Researcher: The target is the Sporulation initiation factor Spo0A C-terminal domain-containing protein from Eubacteriales.

Target sequence, possibly a single domain: MISTDINYSPAAVRRLLLNLGATPRYIGFDYVIHAINLSMENSQYLLSVTKELYPDVAKKYHTTIYSVERDIRTVITAIWKRNPGLLSQIAGYPLEKKPTVGEFIAIMREYLLYHQETEHLQCPKESSFCSRNTARL

Starting antibody Fv: VH: DVQLKQSGPGLVQPSQSLSITCTVSGFSLTNYGVHWVRQSPGKGLEWLGVIRSLGEIYYNAAFISRLTISKDNSKSQVFFKMNSLQANDTGIYYCGRARLHTMMAYWGQGTSVTVSS VL: DIQMTQTTSSLSASLGDRVTISCRASQDIRNFLNWYQQKPDGTVKLLIYYANKLLSGVPSRFSGSGSGTDYSLTISNLEQEDIATYFCQQVASKPYTFGGGTKLEIK

Predicted starting complex, target first:
């Protein structure tokens, strides 16, 4: 028997992105939240990002696949600039370069599957754009 | 109730192949990767490879020529096959569930493998 | 490959003692280090990840510290169940190499 007990709050996705330095000022902020939520419901989206994930995000927000990809990439670039160390800690391995959209969503998804770990999240000491969060399981 | 149960032969003759099946429960292989590690008297613990949740496979380069890892998500099984075993391949072989890609938080019971002369 | 060195292969201590087990990497591993406990019966448990993060359910008498190339596992107030071999593992670069282990015995 395969268990798919995905026990996360949609609000946890928003909080995670805020801690990484993304804010609602980015057009892609809501796009990437929805993309992460879709991938949590069905991991097949990560095998077909361009053909299934982006179109479904674009449909929800009445925009184009190109705009979805571009605007999510802008959010990821902002996170990478502001908190690359924290992003690597969340990933569980060193990120040597900015992740692709698919890679970023996979990192977020796997972190959220472990959901009890937000209390162990630790900002790098020199990060100027990070808020520490402690959460109990 | 995360569990990894290992099966496979314990005694292998030189030059033969080792096959181990890791059957998992309490989680989906579409959500978590599985690592393989062995422990031997001469070399201690060695990381052998990983199959990730989305199907990507990474091998330790020292073993890549003779090691194959695969899985069947619907059967909750991960397969380990290593060819051309020699005496120094004697040891205990483990599968373990990844956490954040790189942590083996849950280990199988181990498969003791002896390569007889 | 990154080499991991645990120079102390065996340690003896008394119940209630505080012990520290060291682990050195051949290059900076940026805190991507796990600590494992292997009991005499062969069972292995993850204790600590990211150098100093305690896995849920692990007793608080275990702690990890260090940075760069030098890392430590500290066990305070030793208990009988802590008889085990302790391994560090770096996960900064493939292959994810382990230290040689430190066997802890209660005298």
């Amino acid at each position: 028997m395969i268990s798919t007990d995905i026990n996360y709050s949609p609000a946890a996705v928003r909080r995670l992105l805020l801690n990484l330095g993304a804010t609602p000022r980015y057009i892609g902020f809501d796009y990437v939240i929805h993309a992460i939520n879709l991938s949590m419901e069905n991991s097949q989206y990560l095998l077909s990002v361009t053909k299934e994930l982006y179109p479904d995000v674009a449909k929800k927000y009445h925009t184009t696949i190109y705009s979805v990809e571009r605007d999510i990439r802008t959010v990821i670039t902002a996170i990478w600039k502001r908190n690359p160390g924290l992003l690597s800690q969340i990933a569980g391995y060193p990120l040597e370069k900015k992740p692709t959209v698919g890679e970023f969503i996979a990192i977020m998804r796997e972190y959220l599957l472990y959901h009890q770990e937000t209390e162990h999240l630790q900002c790098p000491k020199e990060s100027s754009f990070c808020s520490r969060n402690t959460a109990r399981l | 109730d995360v569990q990894l149960k290992q099966s496979g032969p314990g005694l292998v003759q030189p030059s033969q192949s080792l096959s181990i099946t890791c059957t998992v429960s309490g989680f989906s292989l579409t959500n978590y990767g599985v690592h393989w590690v062995r422990q031997s008297p001469g070399k201690g613990l060695e990381w052998l490879g990983v199959i990730r949740s989305l199907g990507e496979i990474y091998y330790n380069a020292a073993f890549i020529s003779r090691l194959t890892i695969s899985k069947d998500n619907s059967k909750s099984q991960v397969f380990f096959k290593m060819n051309s075993l020699q005496a120094n391949d004697t040891g205990i072989y483990y599968c373990g569930r990844a956490r954040l890609h790189t942590m083996m938080a849950y280990w199988g019971q181990g498969t003791s493998v002896t390569v007889s002369s | 490959d990154i080499q991991m060195t645990q120079t102390t292969s065996s340690l003896s201590a008394s119940l209630g003692d505080r012990v520290t087990i060291s682990c050195r990497a051949s290059q900076d591993i940026r805190n991507f280090l796990n600590w494992y406990q292997q009991k005499p019966d062969g069972t292995v448990k993850l204790l600590i990840y990211y150098a100093n993060k305690l896995l849920s359910g692990v007793p608080s008498r275990f702690s990890g510290s260090g940075s760069g190339t030098d890392y430590s596992l500290t066990i305070s107030n030793l208990e009988q169940e802590d008889i085990a071999t302790y391994f560090c593992q770096q996960v900064a670069s493939k292959p994810y190499t382990f230290g040689g282990g430190t066997k802890l015995e209660i005298k």

Modeller: The structures described here, and any effects on binding, are computational predictions rather than measurements.

Researcher: Numbering each chain sequentially, what does heavy leucine 54 to aspartate do?

Modeller: This CDR-H2 leucine rests against target Leu46 and Leu47. The substitution is predicted to be very harmful, so the start remains the working design. The aspartate forms a salt bridge with target Lys97, but the antibody shifts and heavy Asn31 loses target Arg109 and Leu113. A charged group probably suits the leucine patch poorly.

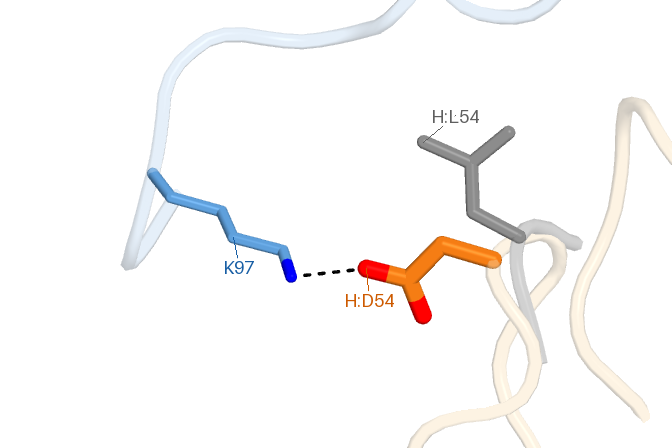
Heavy leucine 54 to aspartate near target Lys97, with the old binder laid onto the new pose, the old side chain gray, the new one orange and the target blue. In every panel, a dashed line is a polar contact in that particular model; only those that persist from model to model count as bonds in the text.

Researcher: What about light arginine 30 to tyrosine with light tyrosine 50 to phenylalanine?

Modeller: The CDR-L1 arginine touches target Pro94 and pairs with Glu96, while the CDR-L2 tyrosine lies against target Gln89. Together the substitutions are computed to be strongly unfavorable, and both are dropped. The pose moves, and light Phe50 keeps its contact while light Tyr30 finds no lasting partner. The lost salt bridge is a plausible cause, though the pair cannot be separated here.

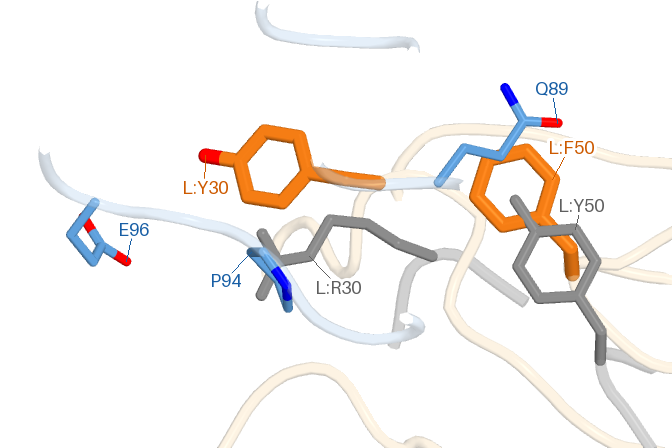
Light arginine 30 to tyrosine and tyrosine 50 to phenylalanine, with target Gln89, Pro94 and Glu96.

Researcher: And light phenylalanine 32 to tryptophan?

Modeller: This CDR-L1 ring covers target Ser88, Gly92, Tyr93 and Pro94, where a helix gives way to a loop. Tryptophan is predicted to be beneficial and enters the working design. It also reaches target Gln89, and in the shifted pose heavy Leu100 and His101 meet target Gly92. The broader ring probably covers this surface better, outweighing losses such as the hydrogen bond from heavy His101 to target Glu110.

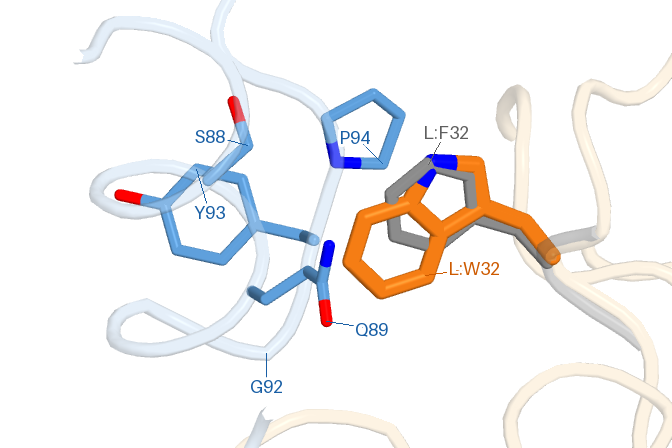
Light phenylalanine 32 to tryptophan by target Ser88, Gln89, Gly92, Tyr93 and Pro94, with the old binder laid onto the new pose.

Researcher: How does heavy tyrosine 32 to phenylalanine fare with heavy arginine 99 to proline?

Modeller: At this stage the CDR-H1 tyrosine hydrogen-bonds to target Glu117, and the CDR-H3 arginine leans on target Tyr114. This design is superior by the score, so both substitutions carry forward. The pose adjusts, with heavy Phe32 against target Glu110, Leu113 and Tyr114, and the proline also on Tyr114. Removing the hydroxyl may let the ring settle along the helix, and proline may stiffen its loop, but their shares are unclear.

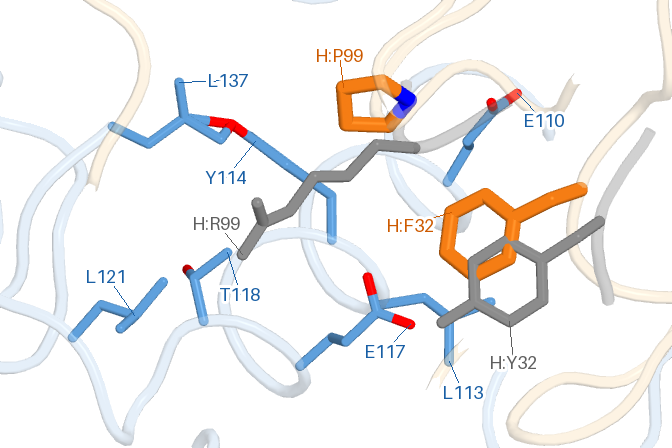
Heavy tyrosine 32 to phenylalanine and arginine 99 to proline, with target Glu110, Leu113, Tyr114 and Glu117.

Researcher: What happens with heavy threonine 30 to lysine?

Modeller: This CDR-H1 threonine only grazes target Ser43 and Arg109. The substitution is predicted to be neutral and is not kept. Lysine makes the same faint contacts, suggesting a peripheral position.

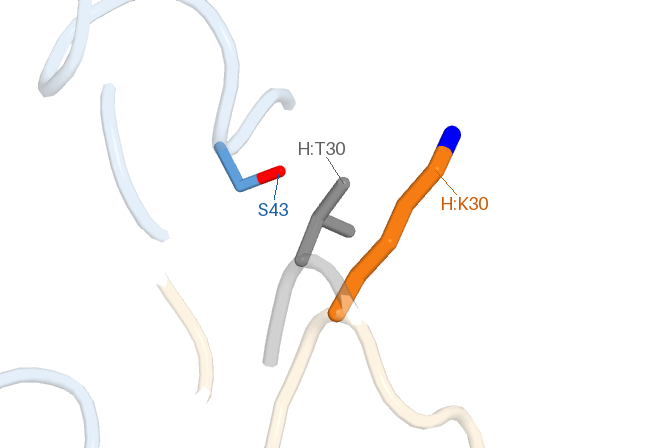
Heavy threonine 30 to lysine, with target Ser43.

Researcher: And light arginine 30 to phenylalanine?

Modeller: The arginine still forms its salt bridge with target Glu96. Replacing it is predicted to be deleterious, so it stays. Phenylalanine makes no stable contact, and the pose shifts. Both aromatic replacements lose the charge pair, which suggests that positive charge is what counts here.

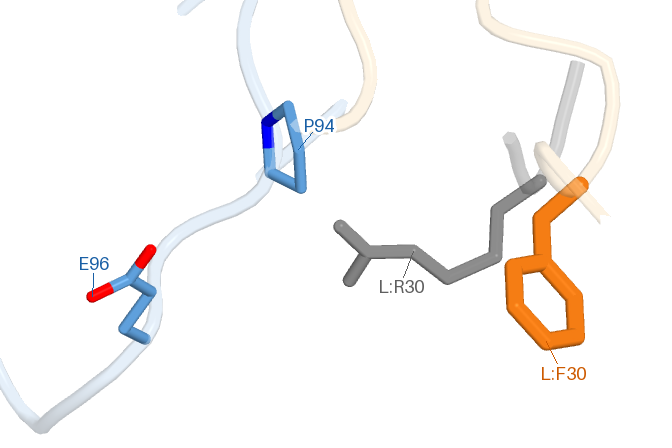
Light arginine 30 to phenylalanine, with target Pro94 and Glu96.

Researcher: What does heavy alanine 105 to aspartate do?

Modeller: This CDR-H3 alanine has no consistent contact with the target. Aspartate is computed to be favorable and joins the working design. It lies near target Glu117, a like charge, so its own contact does not explain the gain. Elsewhere, the heavy Leu100 backbone hydrogen-bonds to target Glu110, heavy Met103 meets target Tyr114, and light Ser56 hydrogen-bonds to target Gln122. The effect may be indirect, through the shape of the loop.

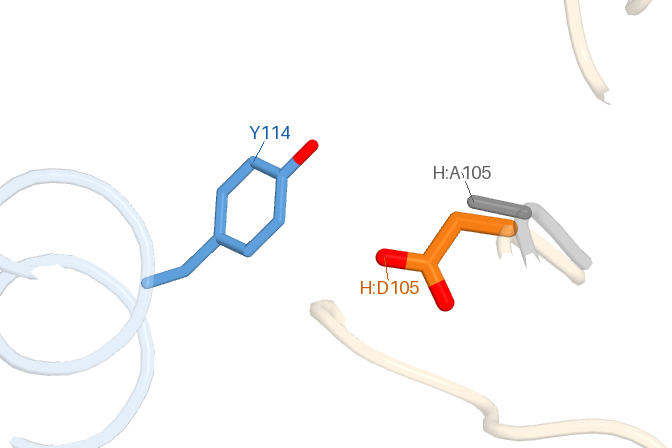
Heavy alanine 105 to aspartate, with target Tyr114.

Researcher: How about heavy histidine 101 to phenylalanine?

Modeller: The histidine, in CDR-H3, sits against target Tyr93. The change is predicted to be harmless but brings no gain, so histidine remains. Phenylalanine keeps that contact and adds a backbone hydrogen bond to target Glu110. Either ring seems able to do the packing.

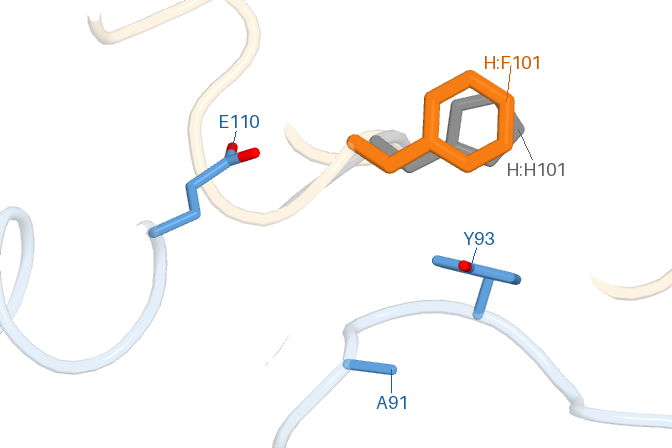
Heavy histidine 101 to phenylalanine, with target Ala91, Tyr93 and Glu110.

Researcher: And light tyrosine 50 to asparagine?

Modeller: The tyrosine rests on target Gln89. By the score this design is about level with the working design, which stands. Asparagine hardly reaches the glutamine, so that contact probably contributes little.

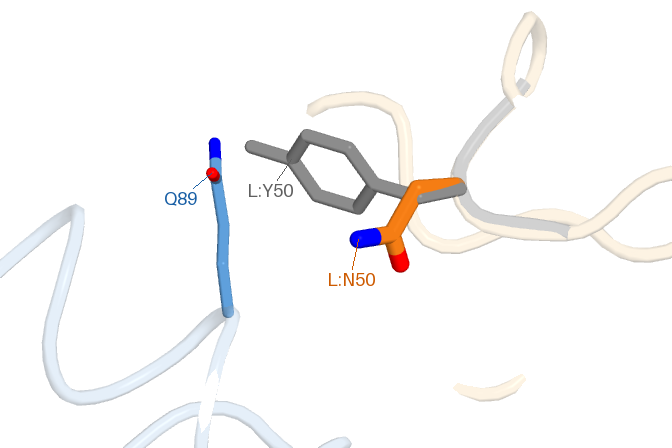
Light tyrosine 50 to asparagine, with target Gln89.

Researcher: What comes of heavy leucine 54 to asparagine plus heavy leucine 100 to phenylalanine?

Modeller: Heavy Leu54 touches target Leu46. Heavy Leu100, in CDR-H3, nestles among target Glu110, Tyr111 and Tyr114. The pair is predicted to be harmful and is left out. Asparagine merely brushes target Leu47, while phenylalanine keeps the old contacts and adds target Ala91 and Gly92. Light Ser56 loses its hydrogen bond. Lost hydrophobic contact at heavy 54 or crowding at heavy 100 could be responsible.

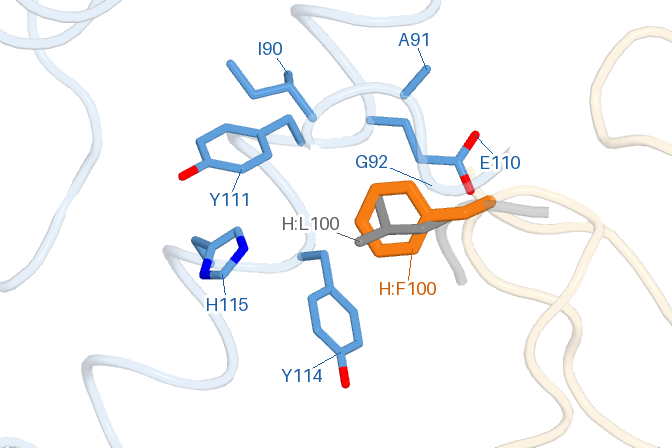
Heavy leucine 100 to phenylalanine, with target Ala91, Gly92, Glu110, Tyr111 and Tyr114.

Researcher: What about heavy threonine 30 to aspartate with heavy phenylalanine 32 to leucine?

Modeller: The threonine skims target Ser43 and Arg109, and the phenylalanine spans target Glu110, Leu113 and Tyr114. This design is inferior by the score and is set aside. Aspartate gains a backbone hydrogen bond to target Arg109, but leucine retains only target Glu110, and light Ser56 again loses its bond. Reduced coverage of the helix is a likely cost, though the aspartate may contribute.

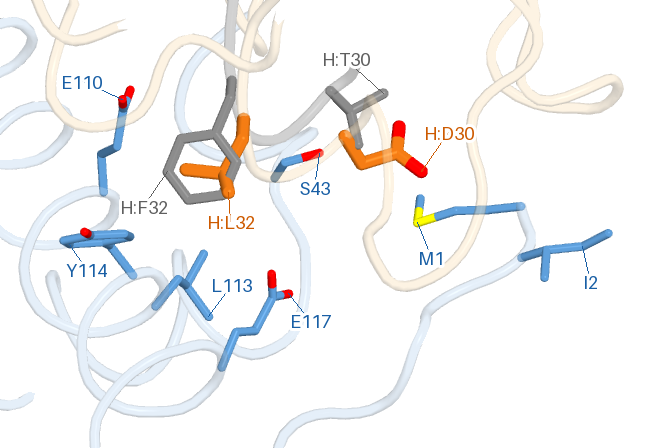
Heavy threonine 30 to aspartate and phenylalanine 32 to leucine, with target Ser43, Glu110, Leu113 and Tyr114.

Researcher: And heavy phenylalanine 32 to tyrosine with light tyrosine 50 to asparagine?

Modeller: The heavy ring lies across target Glu110, Leu113 and Tyr114, and the light ring on target Gln89. The combination is computed to be unfavorable, so neither is adopted. Heavy Tyr32 hydrogen-bonds to target Glu117 but packs only against Tyr114, and the asparagine scarcely meets target Gln89. Since that asparagine alone is predicted to be neutral, the added hydroxyl is the likelier cause, apparently trading packing for a less useful polar contact.

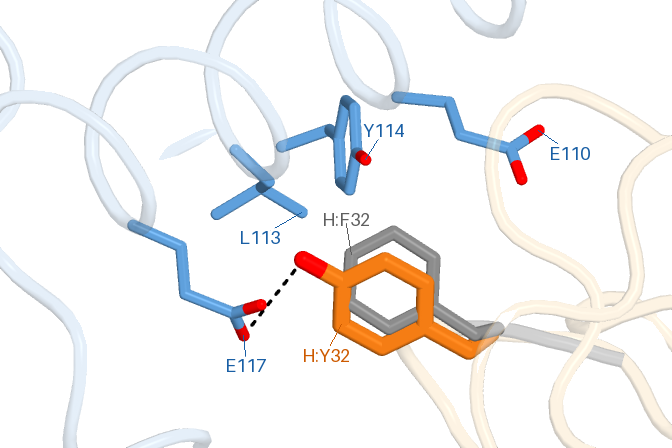
Heavy phenylalanine 32 to tyrosine, with target Glu110, Leu113, Tyr114 and Glu117.

Researcher: How does heavy histidine 101 to phenylalanine do alongside light alanine 92 to tyrosine?

Modeller: The histidine contacts target Tyr93, and the CDR-L3 alanine just reaches target Pro94. The pair is predicted to be neutral and is not carried forward. Phenylalanine again packs against target Tyr93 and bonds through its backbone to Glu110, while the new tyrosine settles on target Pro94. That extra contact seems to add little.

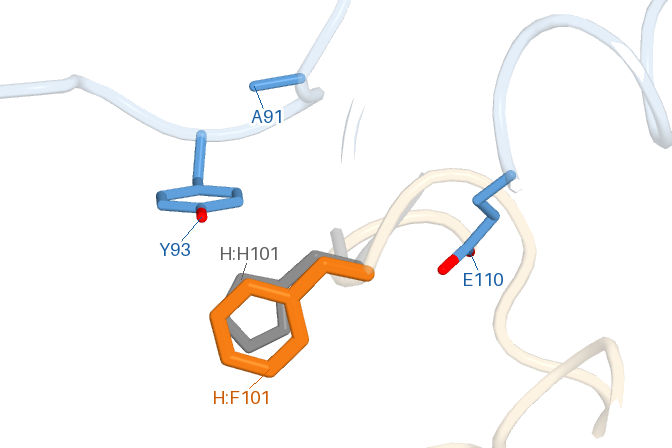
Heavy histidine 101 to phenylalanine, with target Ala91, Tyr93 and Glu110.

Researcher: What about heavy leucine 100 to tyrosine with light tyrosine 50 to aspartate?

Modeller: The leucine fits against target Glu110, Tyr111 and Tyr114, and the tyrosine against target Gln89. These substitutions are predicted to be strongly deleterious together and are discarded. Heavy Tyr100 gains target Gly92 but loses both packing and backbone bonding with Glu110. That glutamate also leaves heavy Phe32, engaging heavy Arg52 and Ser53 instead. Light Asp50 has no steady partner. The bulkier ring may disturb the center of the interface, though the new charge could also be costly.

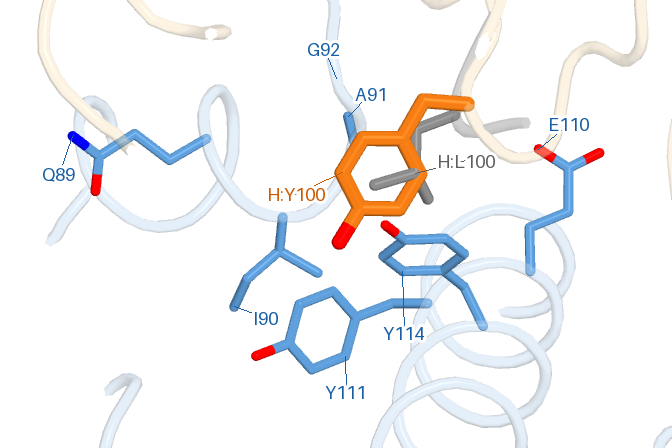
Heavy leucine 100 to tyrosine, with target Gly92, Glu110, Tyr111 and Tyr114.

Researcher: And light alanine 92 to phenylalanine?

Modeller: The alanine makes only glancing contact with target Pro94. Phenylalanine is computed to be neither favorable nor unfavorable, so alanine stays. The ring lies on the proline, while light Ser56 loses its bond to target Gln122. As with tyrosine, there appears to be room for a ring but little reward.

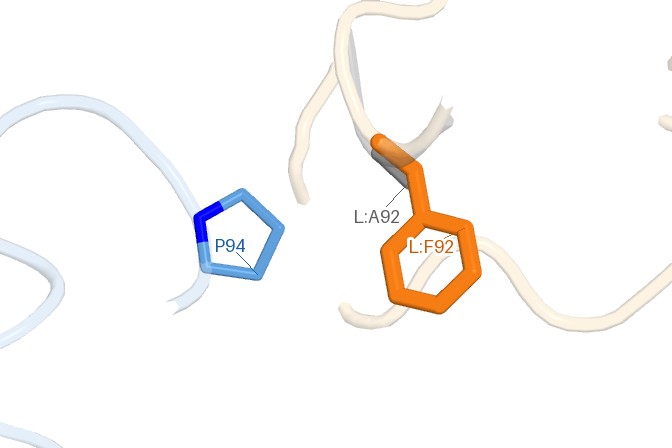
Light alanine 92 to phenylalanine, with target Pro94.

Researcher: What does light serine 56 to proline do?

Modeller: This CDR-L2 serine touches target Thr118 and hydrogen-bonds to Gln122. Proline is predicted to be harmless, with no advantage, and the working design is unchanged. It rests against both residues without the hydrogen bond, suggesting that bond is dispensable.

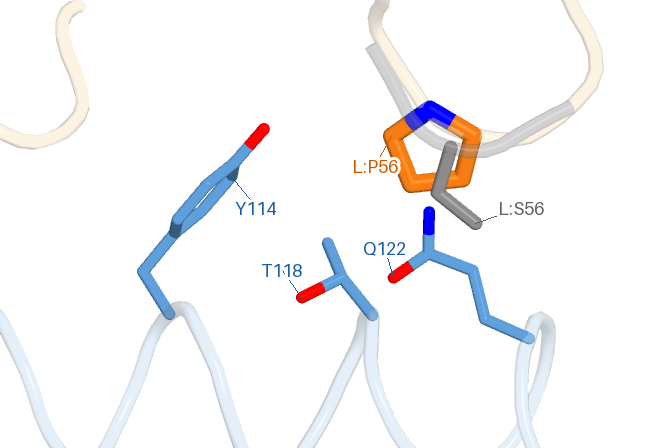
Light serine 56 to proline, with target Tyr114, Thr118 and Gln122.

Researcher: And light tryptophan 32 to valine?

Modeller: The tryptophan covers target Ser88, Gly92, Tyr93 and Pro94. The valine design is far inferior by the score, so tryptophan is retained. No reliable pose emerges, leaving the new contacts unknown. A small branched side chain probably cannot span the surface that phenylalanine and tryptophan cover.

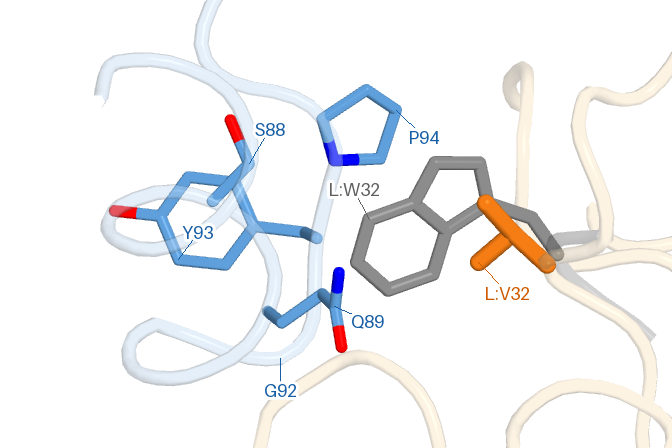
Light tryptophan 32 to valine, laid onto the earlier design's pose, with target Ser88, Gln89, Gly92, Tyr93 and Pro94.

Researcher: Which design is best overall?

Modeller: It combines light phenylalanine 32 to tryptophan with heavy tyrosine 32 to phenylalanine, heavy arginine 99 to proline and heavy alanine 105 to aspartate. It is far superior to the start by the score, and its interface is predicted with confidence.

Its sequence: VH: DVQLKQSGPGLVQPSQSLSITCTVSGFSLTNFGVHWVRQSPGKGLEWLGVIRSLGEIYYNAAFISRLTISKDNSKSQVFFKMNSLQANDTGIYYCGRAPLHTMMDYWGQGTSVTVSS VL: DIQMTQTTSSLSASLGDRVTISCRASQDIRNWLNWYQQKPDGTVKLLIYYANKLLSGVPSRFSGSGSGTDYSLTISNLEQEDIATYFCQQVASKPYTFGGGTKLEIK

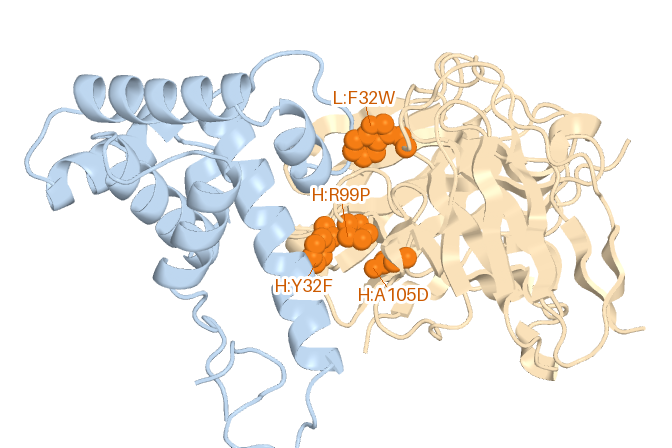
The whole final complex, with the target pale blue, the binder pale orange and side chains that differ from the start as orange spheres.

Researcher: What does this target want from a binder?

Modeller: The predictions favor covering two neighboring surfaces. For the target loop from Gly92 to Glu96, they favor a broad aromatic at light 32, preferably tryptophan, and arginine at light 30 to pair with the glutamate. Histidine or phenylalanine serves at heavy 101.

For the target helix around Glu110 and Tyr114, they favor phenylalanine at heavy 32 and leucine at heavy 100, although that evidence comes from paired substitutions. Aspartate at heavy 105 appears to help indirectly, and proline at heavy 99 fits, with its own contribution unresolved. Heavy Leu54 adds a hydrophobic contact with target Leu46.

Heavy 30 and light 50, 56 and 92 tolerate some change without predicted gain. The predictions argue against shrinking light 32, swapping light Arg30 for an aromatic or putting aspartate at heavy 54, and less certainly against leucine or tyrosine at heavy 32 and rings at heavy 100.